An arginine on a helix of the HTH-type transcriptional regulator Xre stood out in the site considered here. The starting nanobody reached it with all three of its binding loops, offering an aspartate from CDR1 to its charge and hydrophobic side chains from CDR2 and CDR3 to pack beside it.

Target sequence: MTMGDRLRELRLRKSLSQEDVAKQIGITRSAYSHYEINNRQPVYETLKKLAVLFQVSLDYIIGGEPSKPETPVTPEAIEIIRILNSMDQDKRKQSIDRMMAVIRQAD

Starting nanobody: EVQLAESGGGLVEPGGSLRLSCAASGRTFSNYDMGWGRQAPGKQRELVATIITSGKTYYVDSVKGRFTISRDNAKNTVYLQMNSLKPEDTAVYYCNAEILTPKEADDSSWGQGTQVTVSS

This is the structural model for those sequences.
Amino acid sequence: MTMGDRLRELRLRKSLSQEDVAKQIGITRSAYSHYEINNRQPVYETLKKLAVLFQVSLDYIIGGEPSKPETPVTPEAIEIIRILNSMDQDKRKQSIDRMMAVIRQAD
Amino acid sequence: EVQLAESGGGLVEPGGSLRLSCAASGRTFSNYDMGWGRQAPGKQRELVATIITSGKTYYVDSVKGRFTISRDNAKNTVYLQMNSLKPEDTAVYYCNAEILTPKEADDSSWGQGTQVTVSS
Repeated sequence: MTMGDRLRELRLRKSLSQEDVAKQIGITRSAYSHYEINNRQPVYETLKKLAVLFQVSLDYIIGGEPSKPETPVTPEAIEIIRILNSMDQDKRKQSIDRMMAVIRQAD
Repeated sequence: EVQLAESGGGLVEPGGSLRLSCAASGRTFSNYDMGWGRQAPGKQRELVATIITSGKTYYVDSVKGRFTISRDNAKNTVYLQMNSLKPEDTAVYYCNAEILTPKEADDSSWGQGTQVTVSS
């Protein structure tokens, strides 16, 4: 999926014509249409305006990936972090060492 | 350059239905994203429905579930079926063609419009 394809889909999901987008970001409809067909690349300032208009990151427009993939943090992991943070530094380190030993044996 | 001719507008009571047609000529119809916009008195023209070259459709929220856009590439025609019409749907409806190829990127076309009036 190209940058132009992403722009086209973002625009259509907002029910905007090419003319509407062009007007809102201060360029001609012709210039905007060339971006959607990948015939011309927008400059950085234009990309910023498109990102604001479409409420997406520049990374999505340019690369097509969602915002940086999140590693899900399970409720169990959150609770472990909370417990470790409540310990003094020496006890925390000792507890981590024991946990790592158990984990290594399990695999 | 694509030429667009709308038809099917008229006066209809609230809750009624109309079907708009747009005949396109002048170029390969299947290369265009086709759509319908409308302009109510004192307002800017807004795009209400689009059908892209793959057949995927897009609608503005105010018409979802009531309006259906479709295309017949063999007849170079796009349709807008409008059901459960409301007074706020009163507007001039315009057909739109948006271009997806480098040869045609500078072309964009809106038709002349067809009046839809929803009133008792």

All structures and binding effects below were computed, and none was measured in an experiment. Residues are numbered sequentially along each chain, not by an antibody scheme.

That arginine was the target's Arg8. Elsewhere, the nanobody's CDR2 covered target Glu9, Leu12 and Arg13, and its framework lay against Ser15 and Leu16. CDR3 reached target Arg11, Gln18 and the helical stretch from Arg29 to Ile37. Each step mutated the running best, initially this starting design, and was compared with it.

## Step 1: D33K

With D33K, the prediction was that the binder might well bind the target far less avidly. Asp33 in CDR1 had formed a salt bridge with target Arg8, whereas the lysine variant could not be placed on the target with confidence. Reversing the charge probably turned an attraction into a repulsion. The starting design was kept.

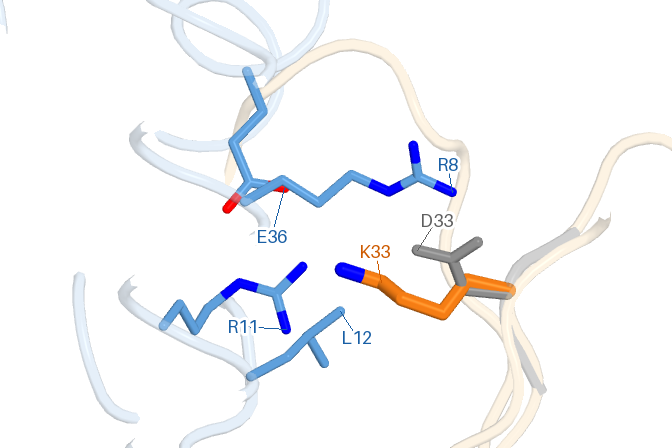
D33K laid onto the earlier pose, with the old side chain gray, the new one orange, and target Arg8, Arg11, Leu12 and Glu36 blue. These views use one predicted model apiece and draw its polar contacts as dashes; some don't hold up in repeat predictions, and the text doesn't count them.

## Step 2: I52W

With I52W, the modelled binder held the target much less firmly. Ile52 in CDR2 had rested against target Arg8, and with tryptophan there, no reliable binding arrangement emerged. The indole may have been too large for the space beside the arginine. Isoleucine stayed.

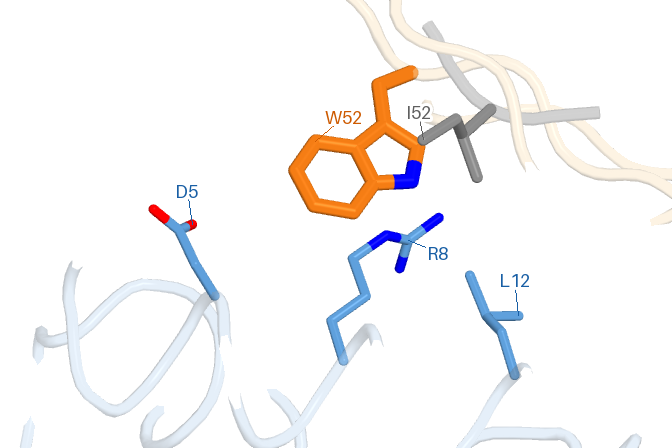
I52W with target Asp5, Arg8 and Leu12.

## Step 3: L100A

Carrying L100A, the binder was expected to attach more firmly. Leu100 in CDR3 had packed against target Arg8, while alanine only grazed Arg8 and Ile37. Binder Asp106 gained a salt bridge to target Arg29 and a hydrogen bond to Ser33, although binder Trp110 lost its hydrogen bond to target Glu19.

Giving up a contact can pay if the rest of a loop then settles better, which may have happened here. This variant became the running best.

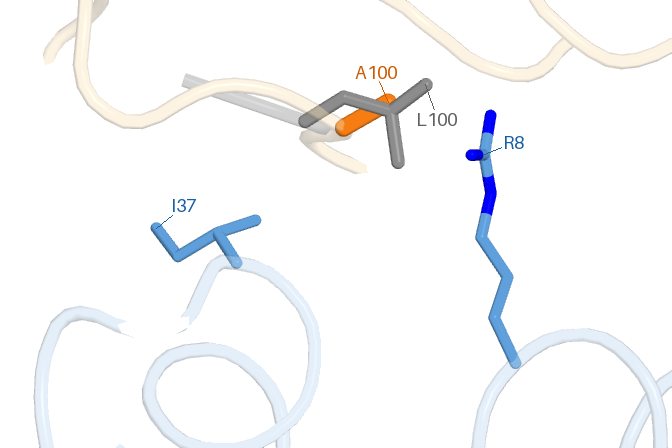
L100A with target Arg8 and Ile37.

## Step 4: P102M and S108W

The computed verdict on P102M with S108W, both in CDR3, was greatly reduced binding. Pro102 had lightly brushed target Ile37 and Asn39, and methionine packed against Ile37. Tryptophan lay against target Arg29, as Ser108 had, while binder Asp106 lost its hydrogen bond to target Ser33.

These modest changes hardly explained so large a loss. Added bulk may have strained the loop, but neither mutation could be blamed alone. Both were dropped.

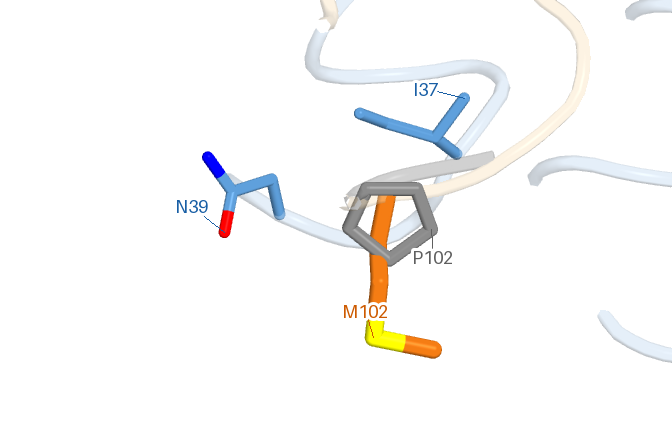
P102M with target Ile37 and Asn39.

## Step 5: I99G

With I99G, the modelling suggested that the binder might well bind more avidly. Ile99 in CDR3 had made only glancing contact with target Gln18, Ser33 and Ile37, and glycine still skimmed the first two. Farther along the loop, the backbone of Ala105 gained a hydrogen bond to target Ser33. Binder Asp106 exchanged its Arg29 salt bridge and Ser33 hydrogen bond for a backbone hydrogen bond to target Arg29 and a hydrogen bond to His34.

Glycine permits backbone angles that a branched residue resists, so it may have let the loop fit the helix more comfortably. I99G joined L100A in the running best.

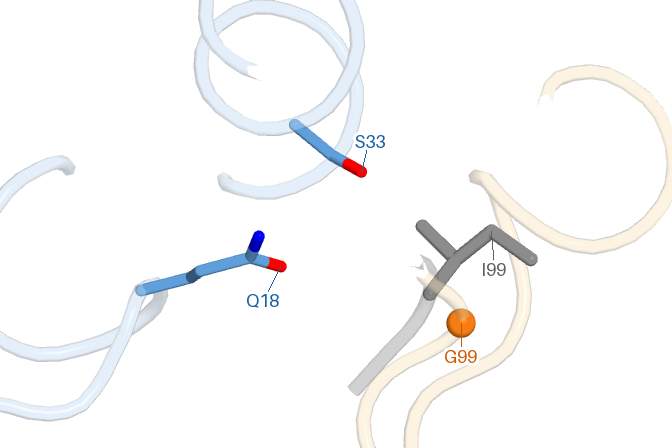
I99G with target Gln18 and Ser33.

## Step 6: E98R

With E98R, the binder was predicted to hold the target far less firmly. Glu98 in CDR3 had made a salt bridge with target Arg11 and a hydrogen bond to the backbone of Gln18. Arginine still bonded to Gln18 and paired with target Glu19, but it gave up Arg11 and brought positive charge close to target Arg29. Binder Leu47 also lost its packing against target Leu16, and binder Tyr58 its hydrogen bond to target Glu9.

A new salt bridge apparently could not repay the loss of an acid near two target arginines. Glu98 was retained.

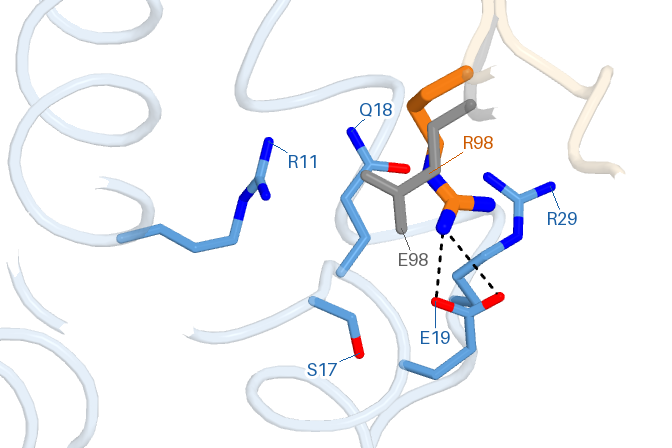
E98R with target Arg11, Ser17, Gln18, Glu19 and Arg29.

## Step 7: T50L and G99I

Carrying T50L and G99I, the binder was expected to attach much less firmly. Thr50 in CDR2 had sat against target Leu12, and Gly99 had been just within reach of target Gln18 and Ser33. The nanobody now adopted a different pose, in which neither new residue kept a stable contact.

Restoring Ile99 undid an earlier gain, and leucine may have crowded target Leu12, but their effects could not be separated. Neither was kept.

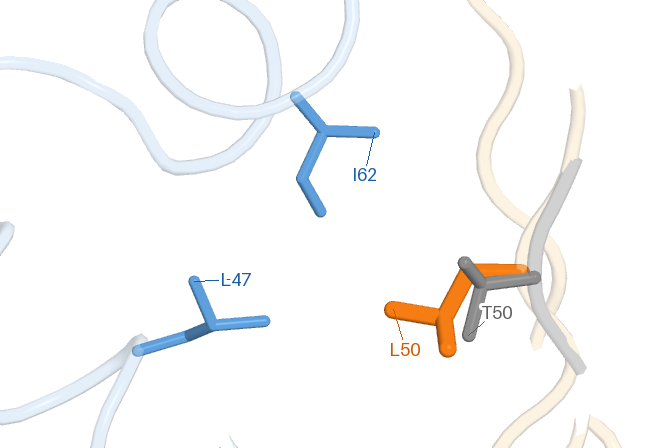
T50L, with the earlier binder laid onto the variant's pose and target Leu47 and Ile62 drawn.

## Step 8: Y58N

The predicted verdict on Y58N was sharply reduced binding. Tyr58 in CDR2 had hydrogen-bonded to target Glu9 and packed against Glu9 and Leu12. The shorter asparagine scarcely reached Leu12 and Arg13. Target Arg8 also lost its packing with binder Ile52 and its hydrogen bond with binder Thr53.

Tyrosine combines a broad ring with a polar tip, and here it seemed to help seat CDR2 as a whole. It remained in place.

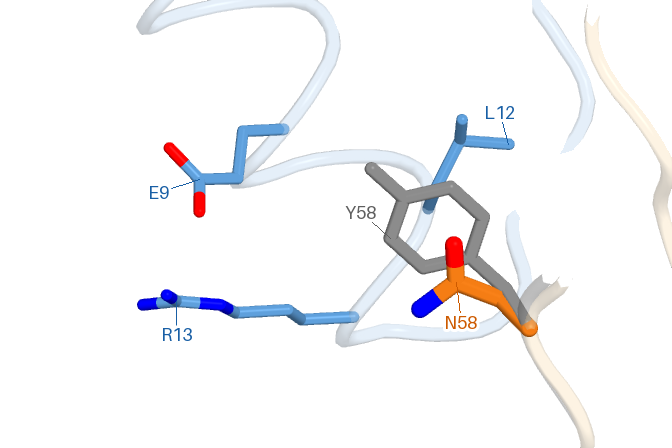
Y58N with target Glu9, Leu12 and Arg13.

## Step 9: D33Q and Y59H

With D33Q and Y59H, the calculations indicated that the binder might well bind far less avidly. Asp33 had paired with target Arg8, while Tyr59 in CDR2 had only grazed target Ser15. The pose shifted, and neither replacement held a lasting contact. Binder Leu47 came away from target Leu16, and binder Thr53 lost its bond to Arg8.

Loss of the negative charge was a plausible cause, in line with step 1, though the paired mutations left this unproven. Both were discarded.

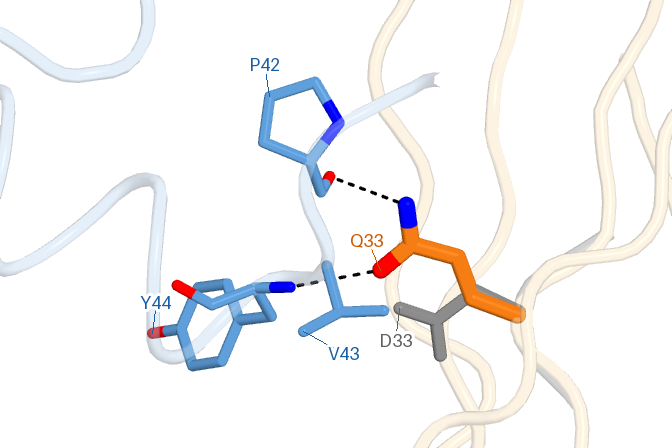
D33Q, with the earlier binder laid onto the variant's pose and target Pro42, Val43 and Tyr44 drawn.

## Step 10: Y58F and T101P

With Y58F and T101P, the modelled binder held the target far less firmly. Phenylalanine packed against target Leu12 and Arg13 but lacked the hydroxyl that had bonded to Glu9. In CDR3, Thr101 had only brushed target Ile37. Proline there packed against Arg8 and Ile37, while its neighbour Pro102 lost its own packing against Ile37.

The missing hydroxyl, the stiffness of consecutive prolines, or both could have been responsible. The running best was unchanged.

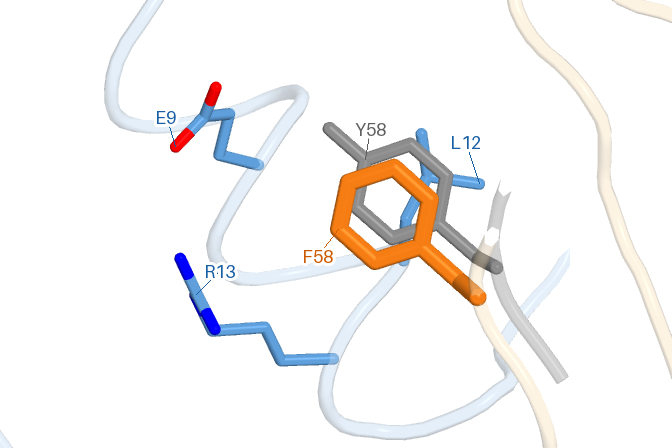
Y58F with target Glu9, Leu12 and Arg13.

## Step 11: I52F

Carrying I52F, the binder was predicted to attach much less firmly. Phenylalanine kept isoleucine's contact with target Arg8 and added Leu12. Binder Leu47 gained a backbone hydrogen bond with target Ser15 and packing against Ser17, and binder Ser108 bonded to target Arg29. However, binder Thr53 lost its hydrogen bond to Arg8, and binder Tyr58 lost both its bond and its packing with target Glu9.

As with tryptophan, an aromatic ring here seemed to disturb the fit of CDR2, at a cost that the new contacts did not cover. Ile52 stayed.

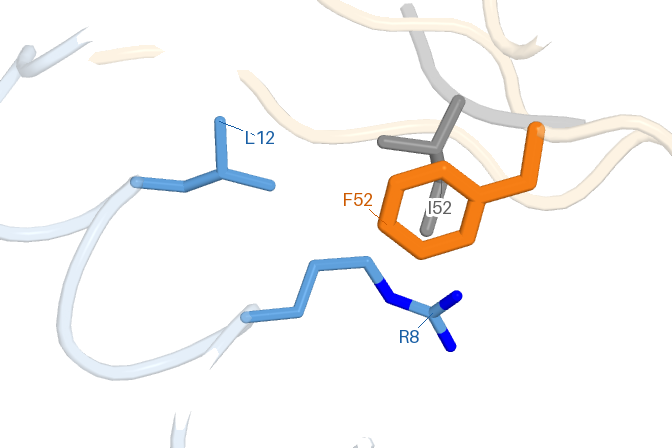
I52F with target Arg8 and Leu12.

## Step 12: P102S

The computed verdict on P102S was essentially unchanged binding. In the running best, Pro102 in CDR3 lay against target Ile37, which serine hardly reached. That packing apparently contributed little. With no clear gain, serine was not adopted.

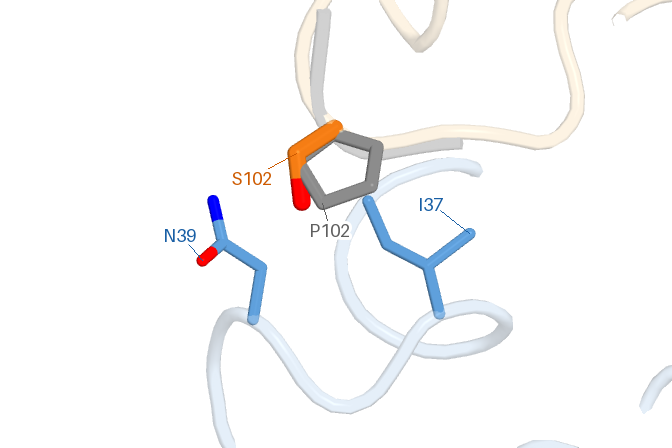
P102S with target Ile37 and Asn39.

## Step 13: P102A

With P102A, the prediction was that the binder might well bind much as before. Alanine also reduced proline's packing against target Ile37 to a light touch. Small polar and nonpolar residues thus fared alike, suggesting that the loop did not depend on proline's rigidity. The running best stood.

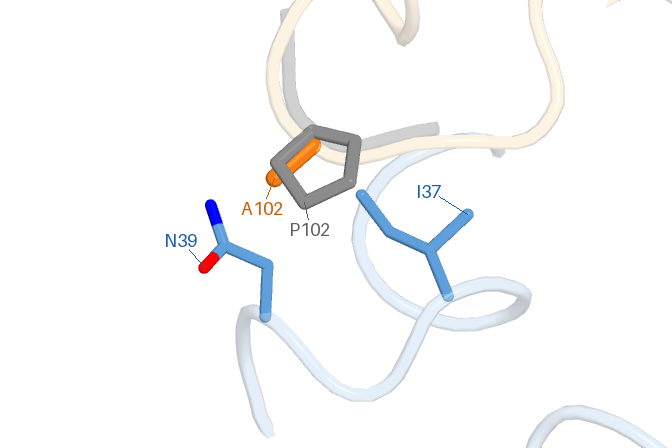
P102A with target Ile37 and Asn39.

## Step 14: T50D

With T50D, the modelled binder held the target much less firmly. Aspartate lay against target Leu12, as threonine had, and binder Leu47 gained contact with target Ser17. Yet binder Thr53 lost its bond to target Arg8, and binder Glu98 lost both its salt bridge with target Arg11 and its bond to the Gln18 backbone.

A carboxylate is costly to shield from water beside a leucine, and it may have unsettled the surrounding polar contacts. Thr50 was kept.

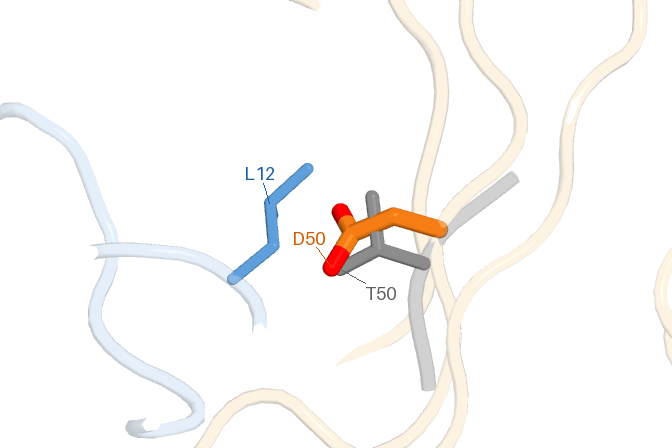
T50D with target Leu12.

## Step 15: P102N

Carrying P102N, the binder was expected to attach with about equal firmness. Asparagine replaced proline's packing against target Ile37 with a hydrogen bond to target Asn39. The trade appeared even, perhaps because such a bond competes with water. The mutation was not carried forward.

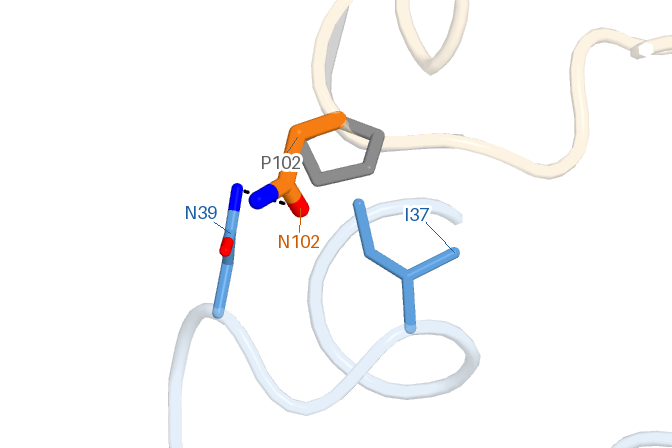
P102N with target Ile37 and Asn39.

## Step 16: P102K and S108G

The predicted verdict on P102K with S108G was improved binding. Lysine lay against target Asn39, where proline had leaned on Ile37. Glycine kept only a trace of Ser108's contact with target Arg29, and Trp110 in the binder's framework regained its hydrogen bond to target Glu19.

Glycine may have relaxed the end of CDR3, or lysine may have suited the surface at Asn39, but neither was tested alone. Both entered the running best.

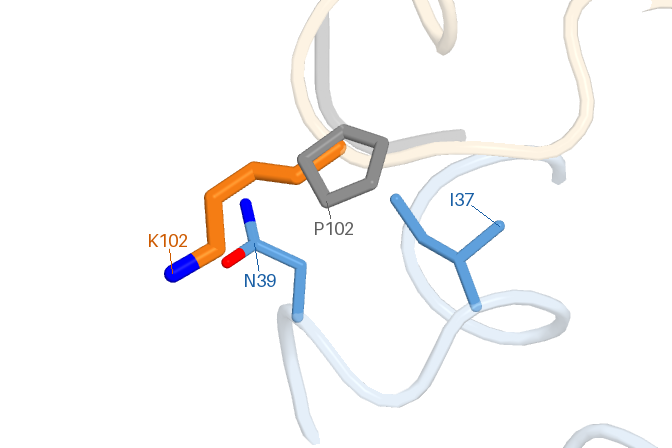
P102K with target Ile37 and Asn39.

## The resulting design

The best design overall came from step 16 and carried I99G, L100A, P102K and S108G, all in CDR3. It was predicted to bind far better than the starting nanobody, and its interface was modelled with confidence.

Final sequence: EVQLAESGGGLVEPGGSLRLSCAASGRTFSNYDMGWGRQAPGKQRELVATIITSGKTYYVDSVKGRFTISRDNAKNTVYLQMNSLKPEDTAVYYCNAEGATKKEADDGSWGQGTQVTVSS

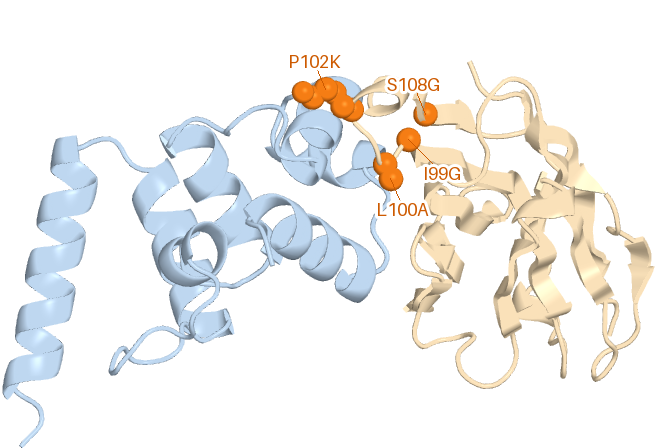
The whole final complex, with the target pale blue, the binder pale orange and the side chains that differ from the start as orange spheres.

## What the target wanted

The predictions favored acidic residues at binder positions 33 and 98, paired with target Arg8 and Arg11. In CDR2 they favored a small, neutral Thr50 against target Leu12, an aliphatic Ile52 against Arg8, and Tyr58, with its ring on Leu12 and its hydroxyl available to Glu9. Several unmutated binder residues added to the modelled interface: Leu47 against target Ser15 and Leu16, Thr53 at Arg8, Lys56 at Glu9, Trp110 at Glu19, and Ala105 and Asp106 along the helix from Arg29 to Ile37.

Within CDR3, the predictions favored small residues, with glycine at 99 and alanine at 100. Position 102 tolerated serine, alanine and asparagine, while lysine there was favored together with glycine at 108. The changes to avoid were positive charge at 33 or 98, aromatic bulk at 52, an acid at 50 and a short polar residue at 58. Enlarging 102 and 108 together was also disfavored.